Fitting an antibody to a bacterial DUF448 protein

A surface that mixes charged and nonpolar groups poses a double problem: a binder must cover the nonpolar parts while compensating every charge that it draws away from water. The site on this bacterial DUF448 domain-containing protein was such a surface, with acidic, basic and hydrophobic side chains spread across helices, strands and a C-terminal loop.

The target sequence was: MANLKKILRTCIFCKGKFEQKELLRLKCKDKKLSLYDNLGRSFYVCEACILKFQTMNEKDYKKYEKPLCKECKNKDEYVIQLKEILTDVRYSKSL

The binder was an antibody Fv, whose heavy and light variable domains began as: VH: QVQLVQSGAEVKKPGASVKVSCKAFGYTFTSYAIHWVRQAPGQGLEWVGWIEPHFGIINYAQKFQGRVTMTRDTSISTAYMELSRLRSDDTAVYYCARRVGLSPILGIWGQGTMVTVSS VL: DIQMTQSPSSVSASVGDRVTIACRASESISKFLNWYQQRPGKAPQLLIYAASNLLSGVPSRFSGSGSGTDFTLTINSLQPEDFATYYCQQAYNVTLTFGGGTKLEIK

In silico complex, binder last:
């Protein structure tokens, strides 16, 4: 009998714990934000934080820029990069 | 099988309220927002709002602010939309829908619930 | 809210025809636009996401293009099952907005 265990991961924004398969999985590649490519270190974002990000005023983007800069160990326009990833479904298992 | 199953048709009088349910099957209910979209007879699609069921976060279209309430019961994987102070122009099919990616790309739809508001 | 304007509101066409449907956003939405097909009495079905990407299982006669404010859906060589209503929808933010729809009728 196979017993599949839930794999929990922490959202970098709200610090909540979620099943890994339900999270956006990201990495930094050459100082740029990207979807995880099965290589190296990754980090996670939950849908609730994605939805808050997509409803917030642009002047509040620093709340999301800072954690992304920390994960990438760099300063860049990571909020813009995140917006583009969120609409790109080529890495989504649902599509 | 990912599936959304909605409650049956409702007939209401003006001034009443209606509460439509949407039960989720085949996935972890708390992991995906539920969107509500309506369509009046012969008309286009109109977004009503969404509920994010993990935290209970809501977002309503401006047109429905003050008249719509979206709730959920995570123990039975069910989302609800309640529309109050009904008018004849609220007559529509009300759909629930779920995204299929990490963006609001609505690939999974319930069957729709006809709500008729008439004297 | 971002308004989505769709044209034409209806079009009559024959099997084998090529049809183009336009969608315009009131402000730039980059490529974040989806297309849906709705048959009478049925729920909408996703057809194209992110302006130009066909959902798996959608026939190759469907294509989408555009960026910014102006988008098109093209159907090459119409088939009988393509007579339906088509909607665009912006996915730029979380306040979803649909176009008014384009009814494609057989003539």
């Amino acid at each position: 009998m196979a017993n599949l265990k839930k794999i929990l991961r922490t959202c970098i924004f709200c610090k909540g714990k979620f099943e890994q398969k339900e999270l956006l999985r990201l990495k930094c590649k050459d100082k740029k934000l990207s979807l995880y490519d099965n290589l190296g270190r990754s980090f996670y974002v939950c849908e609730a934080c994605i939805l808050k990000f997509q409803t917030m005023n642009e002047k509040d983007y620093k709340k999301y820029e800072k954690p992304l800069c920390k994960e990438c160990k760099n300063k860049d326009e990571y909020v813009i990069q995140l917006k583009e990833i969120l609409t790109d479904v080529r890495y989504s298992k649902s599509l | 099988q990912v599936q959304l199953v909605q409650s049956g048709a409702e007939v209401k009088k003006p001034g009443a309220s209606v509460k439509v349910s949407c039960k989720a099957f085949g996935y972890t209910f708390t992991s995906y927002a539920i969107h509500w979209v309506r369509q009046a007879p012969g008309q286009g699609l109109e977004w009503v709002g969404w509920i994010e069921p993990h935290f209970g976060i809501i977002n309503y279209a401006q047109k429905f602010q003050g008249r719509v309430t979206m709730t959920r019961d995570t123990s039975i994987s069910t989302a609800y939309m309640e529309l109050s102070r009904l008018r004849s122009d609220d007559t529509a099919v009300y759909y629930c829908a779920r995204r299929v990616g990490l963006s609001p790309i609505l690939g999974i739809w319930g069957q729709g619930t006809m709500v008729t508001v008439s004297s | 809210d971002i308004q989505m304007t769709q044209s034409p509101s209806s079009v009559s066409a024959s099997v084998g025809d090529r049809v183009t449907i336009a969608c315009r956003a009131s402000e730039s939405i980059s490529k974040f636009l989806n297309w849906y097909q709705q048959r009478p009495g049925k729920a909408p079905q996703l057809l194209i996401y992110a302006a130009s990407n066909l959902l798996s299982g959608v026939p190759s006669r469907f294509s989408g293009s555009g960026s910014g404010t102006d988008f098109t859906l093209t159907i090459n060589s119409l088939q009988p099952e393509d007579f339906a209503t088509y909607y665009c929808q912006q996915a730029y933010n979380v306040t979803l907005t649909f176009g008014g729809g384009t009814k494609l009728e057989i003539k």

All structures and binding changes described here were predicted by computation, and none was observed in an experiment. Residues were numbered sequentially along each chain, without an antibody numbering scheme. Each step mutated the template, meaning the best design so far, and was judged against it. The starting antibody could not be placed on the target with confidence.

In the first step, mutating light tyrosine 49 to arginine yielded a binder predicted to grip the target less firmly than the template. This framework position exchanged an aromatic ring for a flexible, positively charged side chain. Neither version had a reliable binding geometry, so no contact could explain the loss, and the tyrosine stayed.

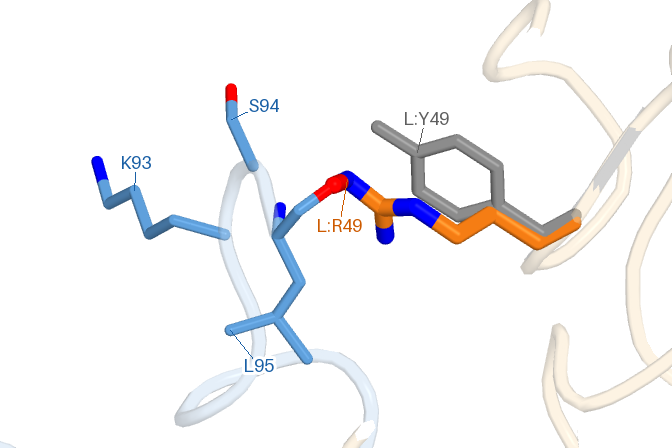
Light tyrosine 49 to arginine, with the old binder laid onto the new pose, showing the old side chain in gray, the new in orange, and target Lys93, Ser94 and Leu95 in blue. Dashes in these pictures mark polar contacts in a single prediction; the discussion ignores those that don't recur across predictions.

The heavy tyrosine 32 to histidine variant was predicted to perform better than the template. The complex now had a defined arrangement, in which heavy His32, in CDR-H1, hydrogen bonded to target Glu47. The smaller polar ring may have fitted more easily beside this acidic residue, although the tyrosine had left no dependable contacts for comparison. This variant became the template.

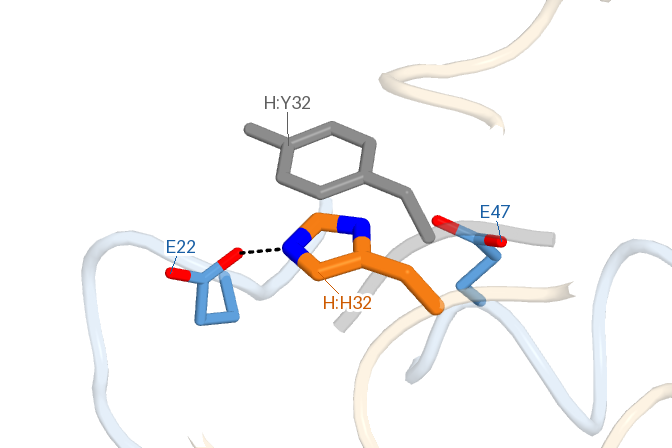
Heavy tyrosine 32 to histidine, with target Glu22 and Glu47.

Relative to that template, heavy alanine 33 to tyrosine made the modelled interaction much weaker. Heavy Ala33 had hydrogen bonded to target Glu47 through its backbone, whereas the variant had no trustworthy placement. A backbone bond requires the main chain to approach closely, and a bulky ring probably obstructed that approach. Alanine was retained.

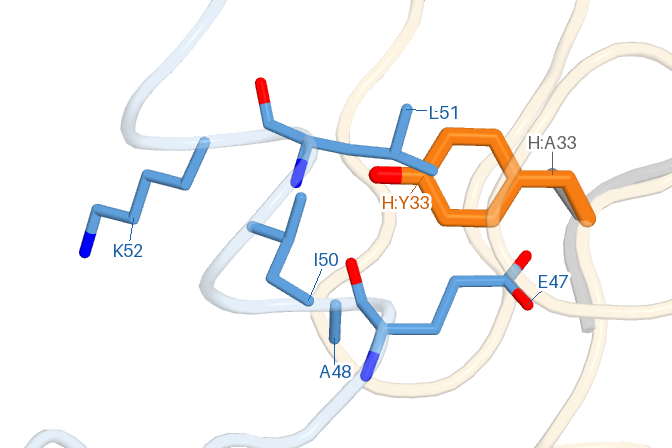
Heavy alanine 33 to tyrosine, laid onto the template's pose, with target Glu47, Ala48, Ile50, Leu51 and Lys52.

Mutating heavy glutamate 52 to aspartate brought a steep decline in predicted binding and was rejected. The glutamate, in CDR-H2, had rested against target Ala48 and Leu51, but with aspartate the binding geometry became uncertain. Since the charge was unchanged, the result suggested that the reach and packing of the extra methylene group mattered.

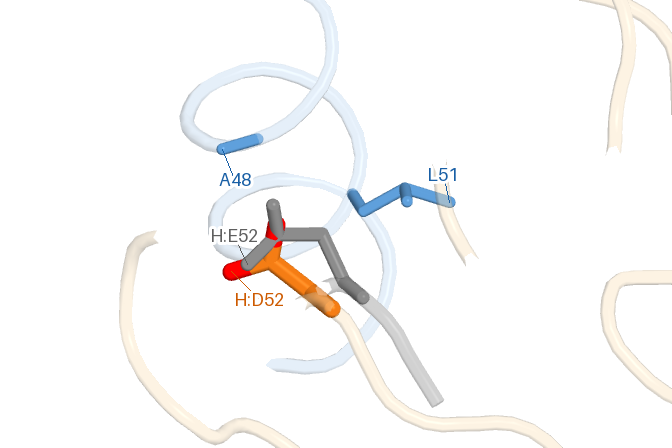
Heavy glutamate 52 to aspartate, with target Ala48 and Leu51.

Heavy serine 103 to aspartate yielded a binder expected to grip far more firmly than the template. The serine, in CDR-H3, had made no lasting contact. The aspartate lay against target Arg90 and Tyr91, forming a salt bridge with the former and a hydrogen bond to the backbone of the latter. A carboxylate plausibly suited this loop because it could both pair with a positive charge and accept a bond from the main chain. The light chain also engaged: light Phe32 and the backbone of light Ala91 met target Arg90, while light Tyr49 bonded to the backbone of target Leu95. The mutation was carried forward.

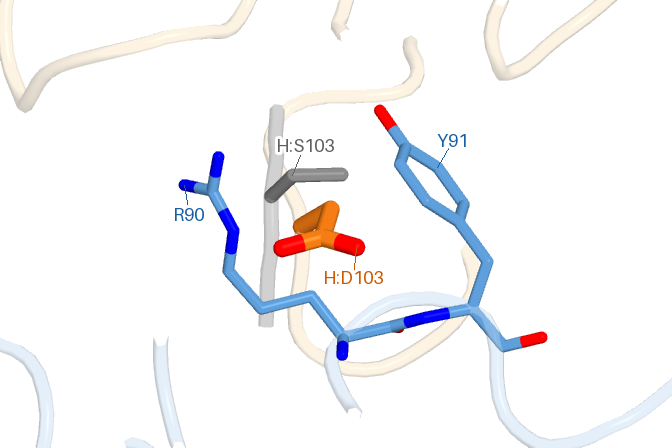
Heavy serine 103 to aspartate, with target Arg90 and Tyr91.

The next step combined heavy histidine 32 to asparagine with light asparagine 34 to aspartate, and the variant was predicted to perform better than the template. Heavy His32 had touched target Glu22 and bonded to Glu47, whereas the asparagine bonded to Glu22. Heavy Arg98 gained a salt bridge to that same glutamate, heavy Arg99 bonded to its backbone, and heavy Ser31 met target Phe18. In CDR-L1, light Asn34 had only grazed target Tyr91, but the aspartate formed a salt bridge with target Arg90.

These gains apparently outweighed the loss of heavy Arg99's contact with target Leu51 and of the backbone bonds from light Ala91 and Tyr92 to target Arg90. Neither mutation could be credited separately, and both entered the template.

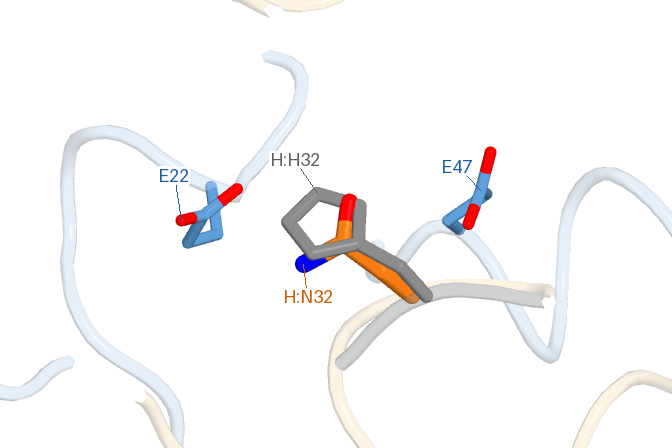
Heavy histidine 32 to asparagine, with target Glu22 and Glu47.

Relative to the new template, light tyrosine 49 to valine made the computed interaction neither appreciably stronger nor weaker. Valine still touched target Leu95 but lacked the tyrosine's hydrogen bond to its backbone, and heavy Val100 and Ile105 lost contact with that leucine. A modest hydrophobic contact therefore seemed sufficient here. The template kept its tyrosine.

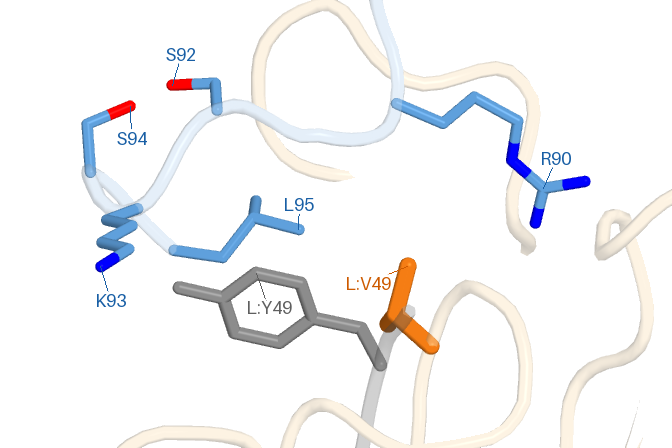
Light tyrosine 49 to valine, with target Arg90, Ser92, Lys93, Ser94 and Leu95.

Introducing heavy phenylalanine 55 to leucine together with heavy arginine 99 to tyrosine brought a decline in predicted binding. The phenylalanine, in CDR-H2, had covered target Cys14, Ala48, Cys49 and Lys52, of which leucine reached only Ala48. The arginine, in CDR-H3, had formed salt bridges with target Glu22 and Glu47, whereas tyrosine merely brushed Glu47. New contacts from heavy Asn32 and Leu102 to target Glu47 evidently did not compensate. Either mutation could have been responsible, and neither was kept.

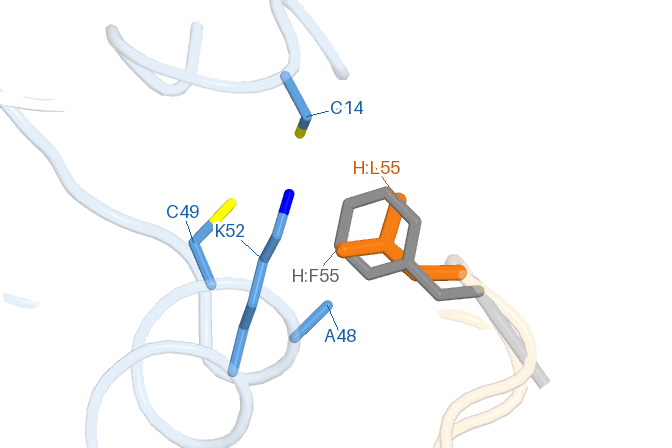
Heavy phenylalanine 55 to leucine, with target Cys14, Ala48, Cys49 and Lys52.

Heavy arginine 99 to histidine yielded a binder predicted to grip far less firmly, and the complex could no longer be modelled reliably. Shorter than arginine and mostly uncharged at neutral pH, histidine was probably unable to span target Glu22 and Glu47 or balance their charge. Arginine remained in the template.

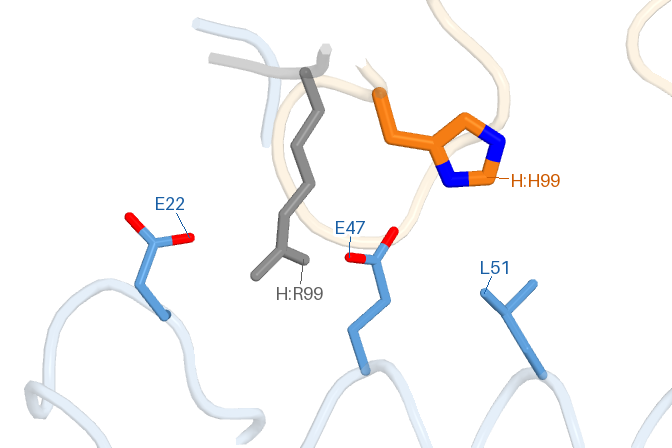
Heavy arginine 99 to histidine, with target Glu22, Glu47 and Leu51.

The heavy aspartate 103 to glycine variant performed roughly on par with the template in the predictions. The salt bridge to target Arg90 and the hydrogen bonds to Tyr91 and Ser92 gave way to a main-chain bond with Arg90, and heavy Leu102 lost contact with target Glu22 and Leu23. Meanwhile, the backbones of light Ser56 and Ala91 gained bonds to target Leu95 and Arg90, respectively. The aspartate that had so improved on serine thus appeared replaceable, perhaps because glycine let the loop adjust and light Asp34 now offered target Arg90 another partner. With no clear gain from glycine, aspartate stayed.

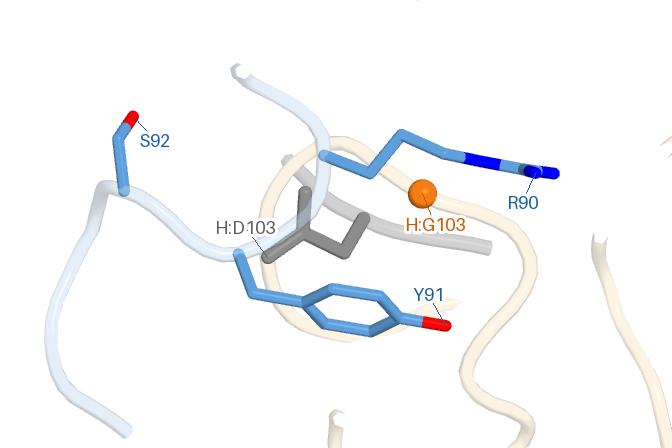
Heavy aspartate 103 to glycine, with target Arg90, Tyr91 and Ser92.

Relative to the template, heavy alanine 33 to histidine made the predicted interaction much weaker and was discarded. Where alanine had allowed a backbone bond to target Glu47, histidine left no convincing arrangement of the complex. Its agreement with the tyrosine result strengthened the inference that this position had little room for a ring.

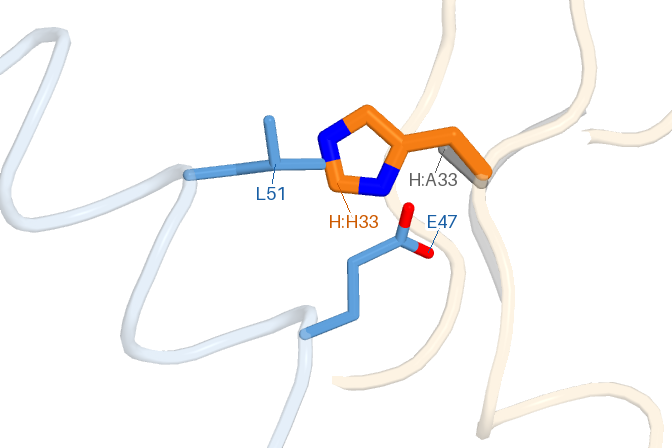
Heavy alanine 33 to histidine, laid onto the template's pose, with target Glu47 and Leu51.

Introduced alone, heavy arginine 99 to tyrosine produced a decline in computed binding. The salt bridges to target Glu22 and Glu47 and the bond to the Glu22 backbone were again replaced by a glancing contact with Glu47, to which heavy Asn32 now bonded. Losing the arginine was therefore enough to account for the earlier paired result, though this did not prove leucine harmless at heavy position 55. The template was unchanged.

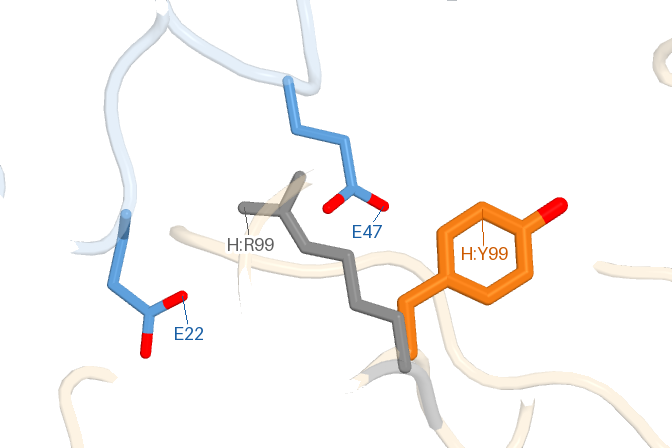
Heavy arginine 99 to tyrosine, with target Glu22 and Glu47.

Heavy phenylalanine 55 to tyrosine gave a binder expected to hold the target much less firmly. The ring still lay against target Ala48, Cys49 and Lys52 but no longer touched Cys14. Heavy His54 also lost contact with target Phe18, and heavy Asp103 lost its bond to the backbone of target Tyr91. The added hydroxyl may have been hard to accommodate in a largely nonpolar patch, shifting the wider interface. Phenylalanine was retained.

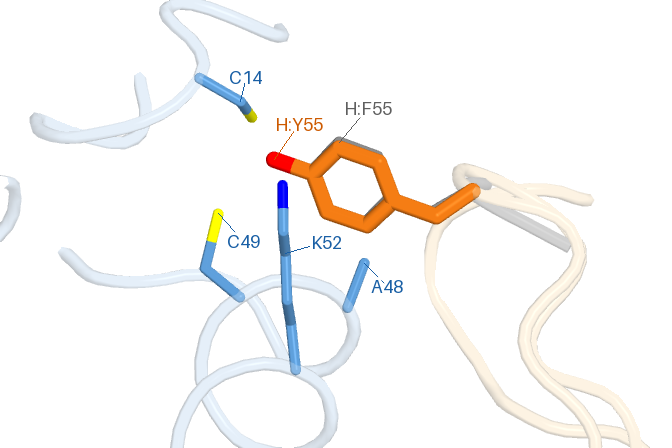
Heavy phenylalanine 55 to tyrosine, with target Cys14, Ala48, Cys49 and Lys52.

The heavy serine 31 to tyrosine variant was predicted to perform far worse than the template and was set aside. This CDR-H1 residue kept its contacts with target Phe18 and Glu22 and added Glu19, while heavy Asn32 gained a bond to target Glu47. However, target Glu22 lost its salt bridge with heavy Arg98, its backbone bond with heavy Arg99 and its packing with heavy Leu102. The larger side chain seemed to gain surface at the expense of a more valuable polar network.

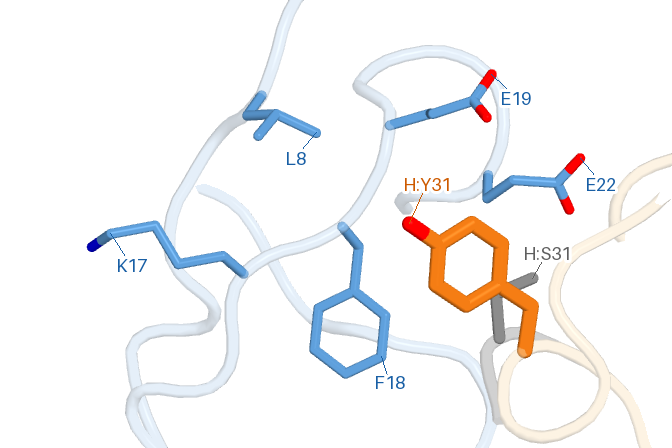
Heavy serine 31 to tyrosine, with target Leu8, Lys17, Phe18, Glu19 and Glu22.

Together, heavy arginine 99 to threonine and heavy aspartate 103 to glycine made the modelled interaction weaker than the template's. Threonine touched and hydrogen bonded to target Glu47, and glycine bonded to the backbone of target Arg90, but the salt bridges from both positions were gone. Heavy Leu102 exchanged target Glu22 for Lys93, and the light Tyr92 backbone bonded to target Arg90. Because glycine alone had been about neutral, removing the arginine was the likelier cause. Neither mutation was adopted.

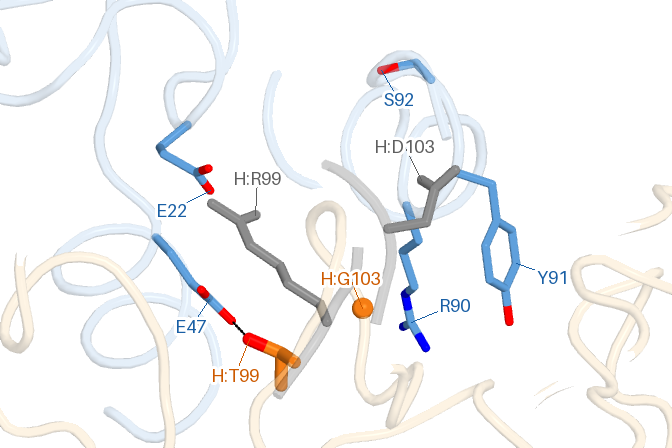
Heavy aspartate 103 to glycine and heavy arginine 99 to threonine, with target Glu22, Glu47, Arg90, Tyr91 and Ser92.

Mutating heavy glutamate 52 to asparagine brought a large decline in predicted binding. The glutamate had packed against target Ala48 and Leu51, whereas the variant could not be positioned with any certainty. Aspartate and asparagine differed in charge but shared a shorter chain, so their similar results pointed to length as the missing property. Glutamate stayed.

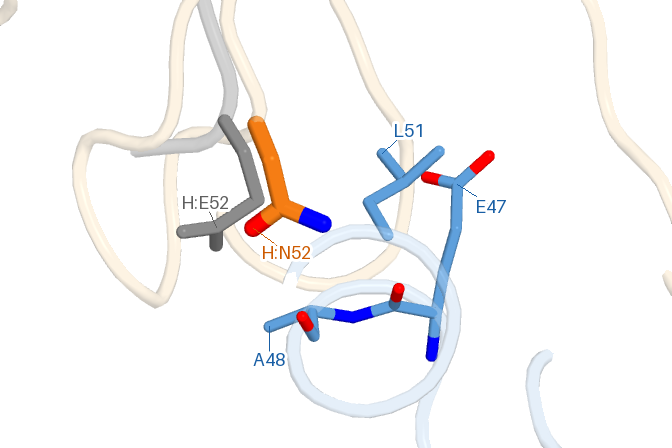
Heavy glutamate 52 to asparagine, laid onto the template's pose, with target Glu47, Ala48 and Leu51.

The best design of the series thus carried heavy tyrosine 32 to asparagine, heavy serine 103 to aspartate and light asparagine 34 to aspartate. It was predicted to bind far better than the starting antibody, through a confidently modelled interface.

Its sequences were: VH: QVQLVQSGAEVKKPGASVKVSCKAFGYTFTSNAIHWVRQAPGQGLEWVGWIEPHFGIINYAQKFQGRVTMTRDTSISTAYMELSRLRSDDTAVYYCARRVGLDPILGIWGQGTMVTVSS VL: DIQMTQSPSSVSASVGDRVTIACRASESISKFLDWYQQRPGKAPQLLIYAASNLLSGVPSRFSGSGSGTDFTLTINSLQPEDFATYYCQQAYNVTLTFGGGTKLEIK

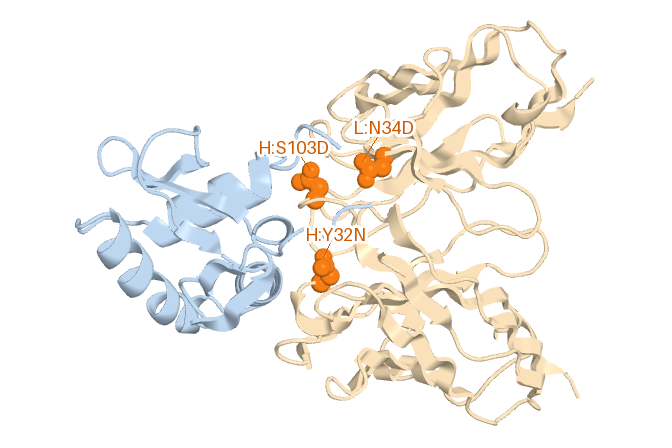
The whole final complex, with the target in pale blue, the binder in pale orange and the side chains that differ from the start as orange spheres.

Overall, the predictions favored a binder that met each charged region with its opposite. Target Glu22 and Glu47 were best served by the long, positive heavy Arg99, supported by heavy Arg98 and a compact hydrogen-bonding residue at heavy position 32. Target Arg90 was paired with aspartates at heavy 103 and light 34, although glycine could replace the former once the latter was present. The nonpolar contacts around target Ala48 favored phenylalanine at heavy 55 and the reach of glutamate at heavy 52, while target Leu95 accepted either tyrosine or valine at light 49.

The predictions disfavored rings in place of the small residues at heavy 31 and 33, shorter side chains at heavy 52, a ring hydroxyl at heavy 55, loss of the arginine at heavy 99 and, in the starting antibody, arginine at light 49.